# A minibinder against a bacterial pyrophosphokinase

This site asks a binder to cover exposed aromatic and small nonpolar side chains while accommodating the acids and amides beside them. The target is 2-amino-4-hydroxy-6-hydroxymethyldihydropteridine pyrophosphokinase from an Alphaproteobacteria bacterium, and the binder is a 73-residue helical protein. All structures and binding outcomes here are computed, not measured at the bench.

Target sequence: MCSRTILIGLGANLNSYFGTPKQTLEAVVENFAANEIQLVASSAWFGSTPVPKSDQPDFVNGVVQVKTALNAHDLLARLHEIEATFGRQRRAVNEARCVDLDLLAYGAQVSDGSDGGPVLPHPRMHQRLFVLVPLAQILPEWRHPKLGKSAQALLTELDRTAAAIWQLPD

Starting binder, the first lead: QREGESEEERKRRLQRAALAFLLRAARFFKANEGLVSEEDRRHFFEVTARYLRRFFPPADREAVLQRVLAQLR

Computed backbone of the complex, before any changes:
Amino acid sequence: MCSRTILIGLGANLNSYFGTPKQTLEAVVENFAANEIQLVASSAWFGSTPVPKSDQPDFVNGVVQVKTALNAHDLLARLHEIEATFGRQRRAVNEARCVDLDLLAYGAQVSDGSDGGPVLPHPRMHQRLFVLVPLAQILPEWRHPKLGKSAQALLTELDRTAAAIWQLPD
Amino acid sequence: QREGESEEERKRRLQRAALAFLLRAARFFKANEGLVSEEDRRHFFEVTARYLRRFFPPADREAVLQRVLAQLR
Repeated sequence: MCSRTILIGLGANLNSYFGTPKQTLEAVVENFAANEIQLVASSAWFGSTPVPKSDQPDFVNGVVQVKTALNAHDLLARLHEIEATFGRQRRAVNEARCVDLDLLAYGAQVSDGSDGGPVLPHPRMHQRLFVLVPLAQILPEWRHPKLGKSAQALLTELDRTAAAIWQLPD
Repeated sequence: QREGESEEERKRRLQRAALAFLLRAARFFKANEGLVSEEDRRHFFEVTARYLRRFFPPADREAVLQRVLAQLR
């Protein structure tokens, strides 16, 4: 039983002055050290088609496991500060973004966000190939605290014909 | 966040991480300057200023800024 597995989803589909989306996300992960977030494990980077379907450029996605003394509320706020550092502004759902950082899970916490903190686990993570593929790569046995299923089981149940995802070279 | 770490040690660790990030961001900005917009340029300097205020005492900020600007030459 993992007592405090903290998972962050990362995505980008626009170039920045850090370069390609992949290079931008690499810079984001490097920036964690200045933000009291310690990297524990990283998936490979994956290309994915936009969800929902749109004319946006393809995304680069990954999942990381982290360690931090920040509680879930403060970690979410810090992730928003990091997004702003890389030029993100809040936009309508499904608009193109420079960087998107999602708090996917914070240990076994389940929250509906009514206290102003994050909704935990992320309410749609179990429906997203671009989350489940990288997550299962690093933590196939991680159990979703609300659904009770492993990352691998959730991935197996998800229909992979609905969207394209492919691993990027290192 | 590390066990046994004093507040002073924590501040210094965060300062080192912040400086490393600022220097790398400046190198990225320089390498990609032909592709950046004027808004990107303003954002880069806004981020630099924010990190100087967040992580460095006033007496050190000019010296740190000059190290960052040196990456742009």

Changes are always to the binder, and target residues are identified as such.

1. Gln1Ser and Arg50Lys alter residues that only graze the target, Gln1 at Glu36 and Ala69, Arg50 at Thr85. This candidate is predicted to bind about as strongly as the current lead, which stays. Ser1 remains peripheral and Lys50 finds no steady partner, so little seems to be at stake.

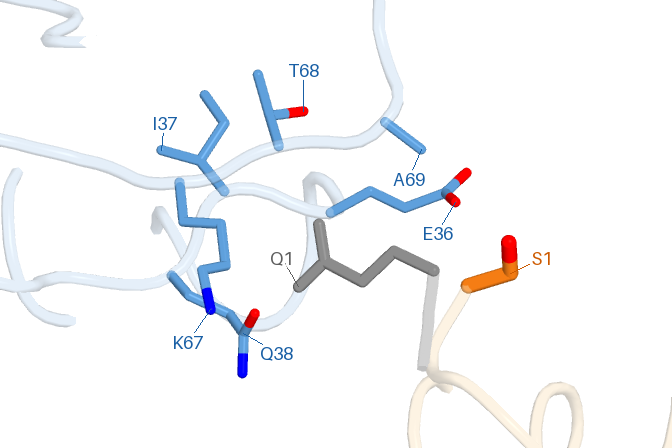
Gln1Ser near target Glu36 and Ala69, with the old side chain gray, the new one orange and target residues blue. Dashes in these pictures mark polar contacts in a single prediction; the text counts only contacts that most of the models share.

2. Arg24Tyr removes a salt bridge to target Glu30, and Tyr51Asn replaces a residue hydrogen-bonded to target Asn31. The predicted effect on binding is strongly unfavorable. The candidate cannot be placed reliably. The much shorter Asn51 may fall short of its partner, but either change could be responsible.

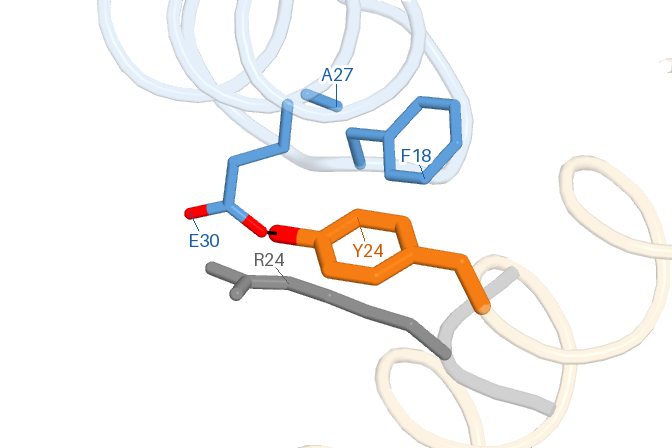
Arg24Tyr with target Phe18, Ala27 and Glu30.

3. Phe21Leu shrinks the side chain lying against target Phe18, Asn31, Thr85 and Phe86. Phe44Met replaces a ring on target Tyr17, and Arg54Gln alters a residue hydrogen-bonded to target Asn35 and close to the like-charged Arg78. Given these changes, the binder will likely bind far worse. No dependable pose emerges, plausibly because two packing rings go at once.

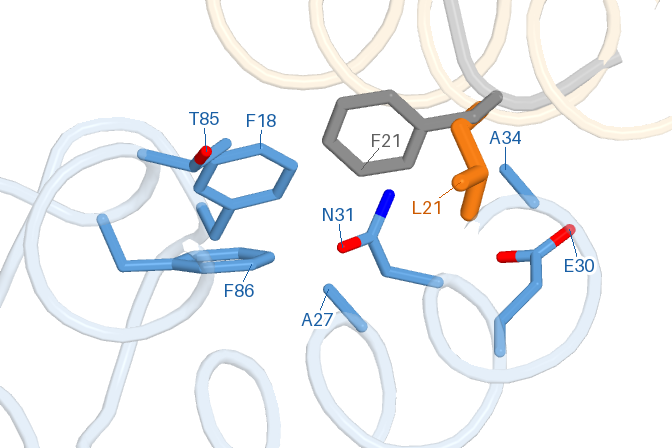
Phe21Leu, overlaid on the earlier pose, among target Phe18, Asn31, Thr85 and Phe86.

4. Ala18Leu enlarges a residue just brushing target Ala34, Phe28His alters a ring on target Phe18, and Asn32Asp replaces a hydrogen-bond partner of the target Tyr17 backbone. Predicted affinity sinks far below the current lead's. The binding mode is uncertain, leaving crowding by Leu18 and a misplaced charge at Asp32 as guesses.

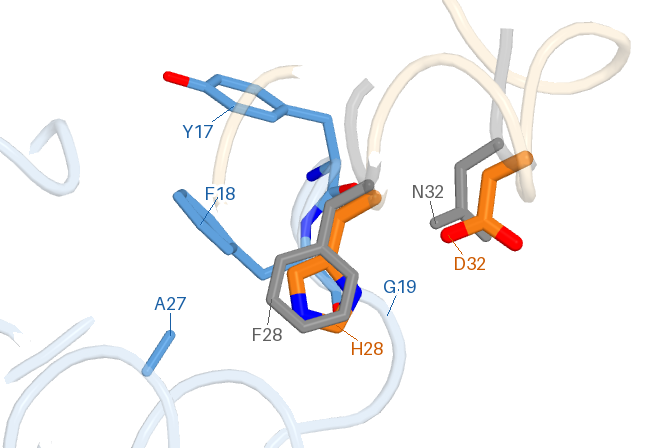
Phe28His and Asn32Asp, overlaid on the earlier pose, near target Tyr17 and Phe18.

5. Arg10His removes a salt bridge to target Glu36, Ala17Leu adds bulk against target Ala33 and Ala34, and Asn32Trp replaces the residue bonded to the target Tyr17 backbone. Modelled association is heavily disfavored relative to the current lead. Leu17 still meets both alanines and Trp32 rests on target Tyr17 and Gly19, but neither His10 nor binder Leu14 holds target Glu36. The larger side chains apparently cannot repay those losses.

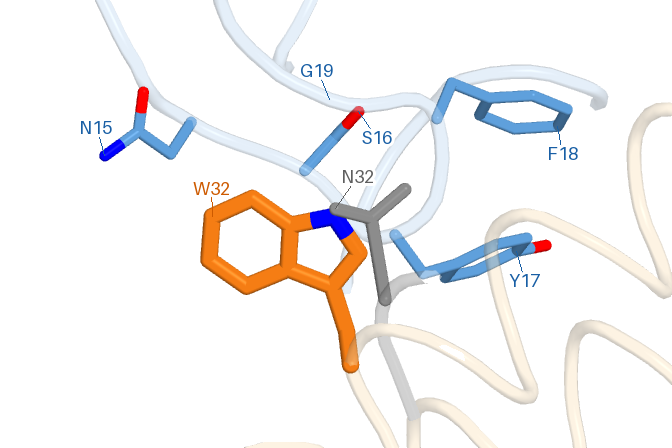
Asn32Trp beside target Tyr17, Phe18 and Gly19.

6. Phe21Leu, Tyr51Met and Phe55Asn replace the rings that respectively pack around target Phe18 and Phe86, hydrogen-bond to target Asn31 and cover target Ala34. This candidate is expected to be less able to bind. The pose shifts: Leu21 touches target Phe18, Ala27 and Phe86, Met51 lies on target Thr85 and Phe86, and Asn55 bonds to target Asn31. Binder Arg10 loses its salt bridge, suggesting that repacking the center costs contacts farther out.

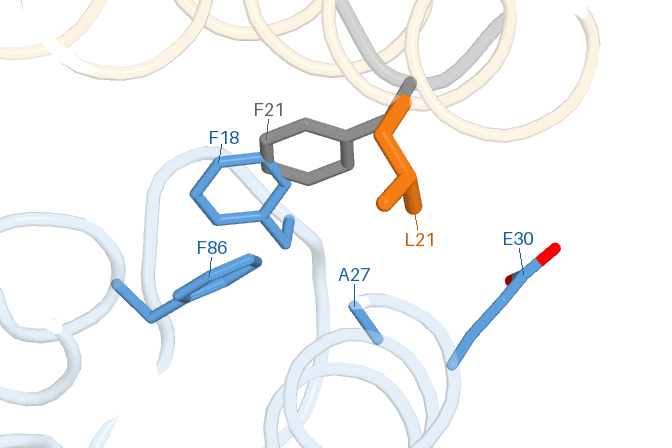
Phe21Leu with target Phe18, Ala27 and Phe86, the old binder overlaid on the new pose.

7. Arg24His gives up the salt bridge to target Glu30, and Phe44Val shortens a side chain on target Tyr17. The candidate is predicted to bind much more weakly than the current lead. It has no trustworthy pose, though valine plausibly covers too little of the tyrosine.

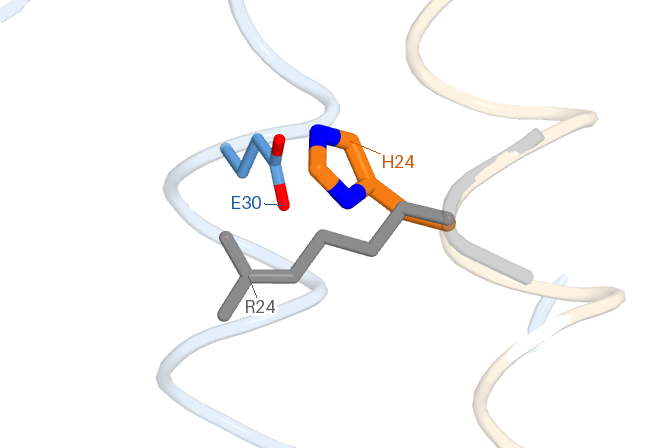
Arg24His, overlaid on the earlier pose, near target Glu30.

8. Leu14Lys puts a charge where leucine meets target Ala34 and Glu36, Phe21Tyr adds a hydroxyl to the ring between target Phe18 and Phe86, and Phe29Leu trims a contact with target Tyr17. The computed effect is strongly unfavorable for binding. The candidate's placement is unresolved. Burying polar groups in nonpolar contacts is one possible cost.

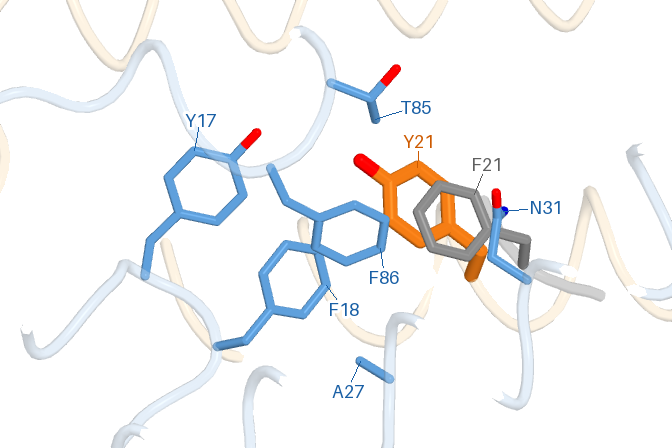
Phe21Tyr among target Phe18, Asn31, Thr85 and Phe86.

9. Phe21Ala removes that same ring, Arg50Glu reverses a charge at the fringe of target Thr85, and Arg54Phe drops the hydrogen bond to target Asn35. With these changes, the binder will likely bind far worse. No convincing complex forms. A cavity at position 21 is a reasonable suspect, although no candidate changes that position alone.

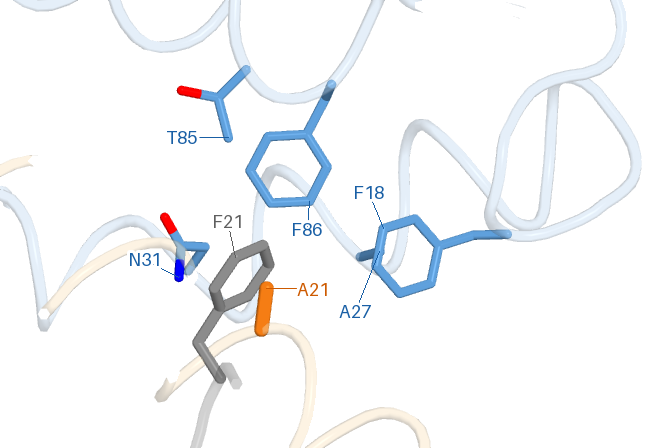
Phe21Ala facing target Phe18, Thr85 and Phe86.

10. Phe28Gln replaces a ring on target Phe18, and Tyr51Val removes the hydrogen bond to target Asn31. Predicted affinity falls well below the current lead's. Gln28 keeps its contact, but Val51 has no steady partner and binder Phe21 loses target Thr85. New bonds from binder Arg50 and Arg54 to target Ala84 and Glu81 seem insufficient to replace the tyrosine's reach.

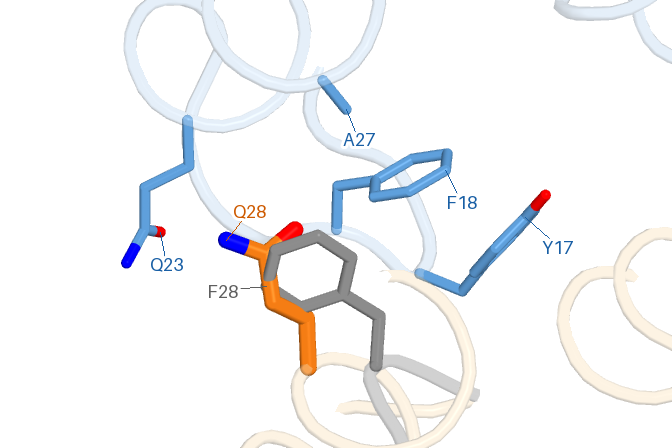
Phe28Gln near target Tyr17 and Phe18.

11. Val36Ile and Phe44Lys alter residues that respectively skim and press against target Tyr17, while Phe55Ile replaces the ring on target Ala34. Modelled association is disfavored relative to the current lead. Ile36 and Lys44 both lie against the tyrosine, and Ile55 hardly reaches the alanine. A flexible, charged lysine may be a poor substitute for ring-to-ring packing.

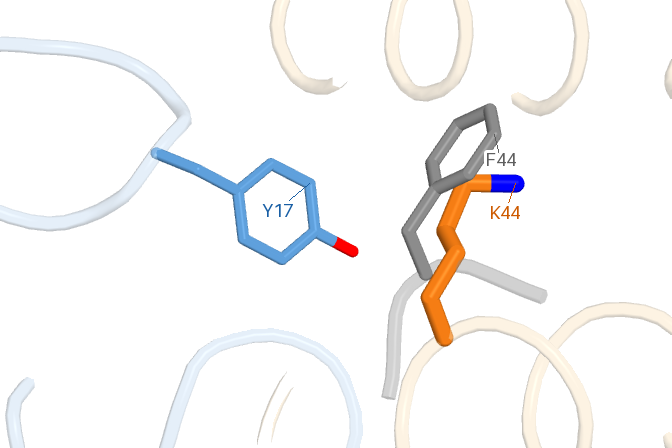
Phe44Lys against target Tyr17.

12. Leu14Tyr enlarges the residue on target Ala34 and Glu36. His43Ser shortens one that hydrogen-bonds to the backbone of target Ala84, Thr85 and Gly87. This candidate is expected to be far less able to bind, and its pose is indeterminate. Serine may be too short to reach the end of that target helix, or Tyr14 too bulky.

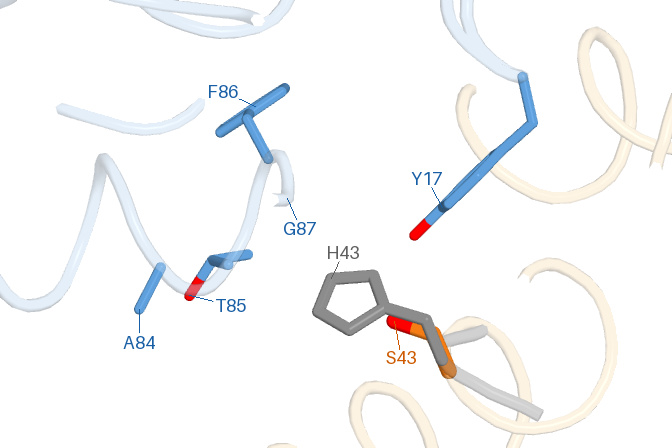
Leu14Tyr's companion change, His43Ser, near target Ala84, Thr85 and Gly87.

13. Phe28Ser and Phe55His replace the rings on target Phe18 and Ala34. The candidate is predicted to bind more strongly and becomes the current lead. Ser28 still touches the phenylalanine, and His55 hydrogen-bonds to the alanine's backbone. Binder Arg24 gains contact with target Ala27, while binder Arg50 and Tyr51 add hydrogen bonds to target Thr85 and Asn35. Less bulk may let the helices settle better, but the two changes cannot be credited separately.

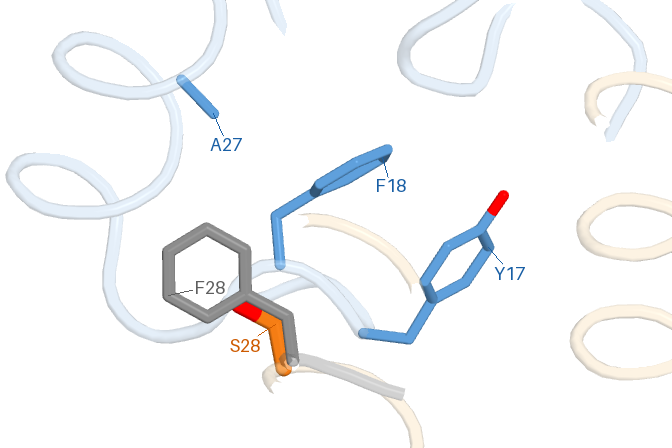
Phe28Ser beside target Tyr17, Phe18 and Ala27.

14. Asn32Gln lengthens the residue bonded to the target Tyr17 backbone. Arg54Glu reverses a charge that now pairs with target Glu81 while sitting near target Arg78. The predicted effect on binding is about neutral, and the lead stays. Gln32 rests on the tyrosine instead, Glu54 has no steady contact, and binder His55 loses its hydrogen bond. Relief of repulsion from the target arginine may offset the lost salt bridge.

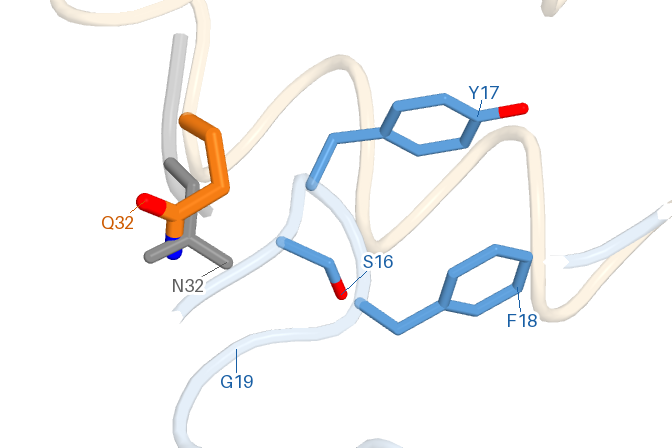
Asn32Gln near target Tyr17 and Gly19.

15. Asp40Ala trims a side chain on target Tyr17, and Arg54Asp again removes the arginine near target Arg78 and Glu81. Given this pair, the binder will likely bind much as the current lead does, so neither is kept. Ala40 only grazes the tyrosine, Asp54 lacks a stable partner, and binder His55 again loses its bond. These contacts appear dispensable.

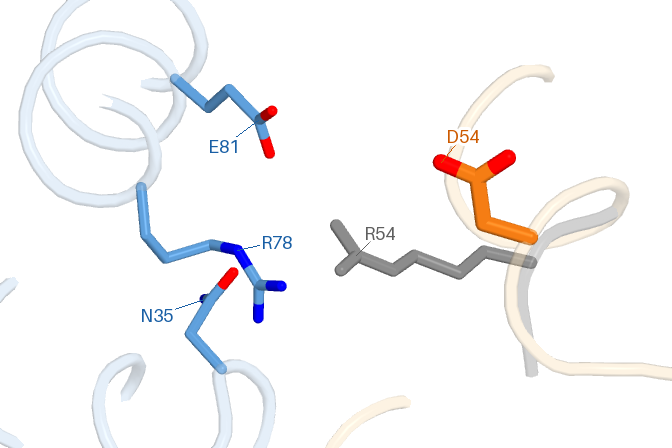
Arg54Asp near target Asn35, Arg78 and Glu81.

16. Arg2Tyr alters a loop residue just touching target Gln38, Arg24Leu gives up salt bridges to target Glu26 and Glu30, and Arg50Lys replaces a residue now hydrogen-bonded to target Thr85. Predicted affinity rises above the current lead's, and all three are kept. Tyr2 stays marginal and Lys50 has no steady contact, while Leu24 packs on target Ala27 and Glu30. A compact nonpolar fit there may outweigh exposed salt bridges, though Leu24 is never tested alone.

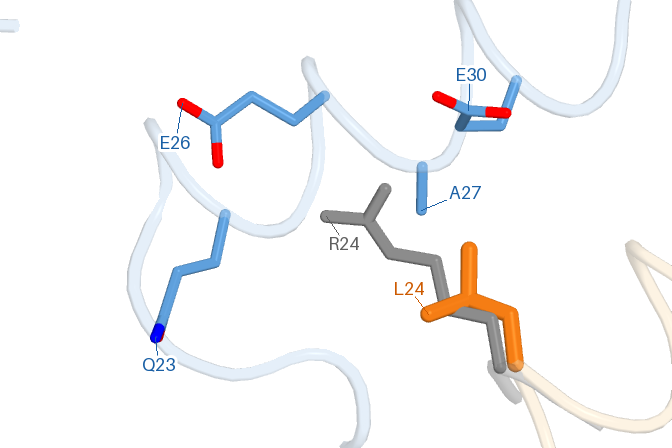
Arg24Leu with target Glu26, Ala27 and Glu30.

Candidate 16 is the best overall, combining Arg2Tyr, Arg24Leu, Phe28Ser, Arg50Lys and Phe55His. Its modelled interface is confident, and it is predicted to bind far better than the starting design.

Final binder: QYEGESEEERKRRLQRAALAFLLLAARSFKANEGLVSEEDRRHFFEVTAKYLRRHFPPADREAVLQRVLAQLR

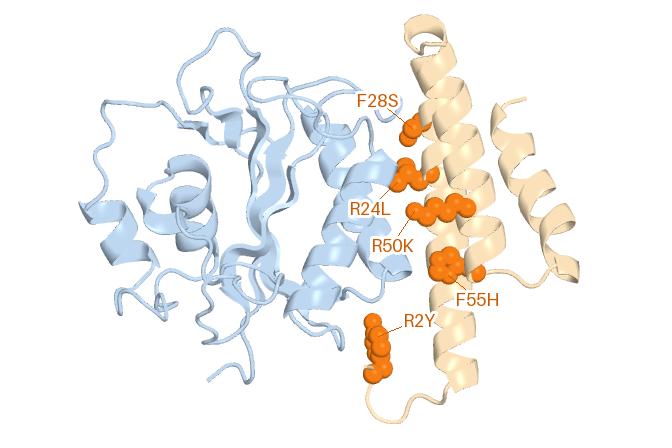
The final complex, with the target pale blue, the binder pale orange and the changed side chains as orange spheres.

## What the predictions favor

The predictions favor an aromatic center: binder Phe21 among target Phe18, Thr85 and Phe86, with binder Phe29 and Phe44 on target Tyr17. Around it, they favor polar side chains long enough to reach their partners: Tyr51 to target Asn31 and Asn35, His43 to the backbone of target Ala84 and Thr85, and Arg10 to target Glu36. Binder Leu14 and the small Ala17 complete the fit around target Ala33, Ala34 and Glu36.

Not every ring or salt bridge is needed. The favored combination has serine at binder position 28, histidine at 55 and leucine at 24, while position 54 tolerates either charge and position 32 accepts either amide. The predictions argue against shrinking or adding polarity to Phe21 and Phe44, replacing Tyr51 or shortening His43. Because every candidate carries several changes, these preferences for individual positions remain inferences.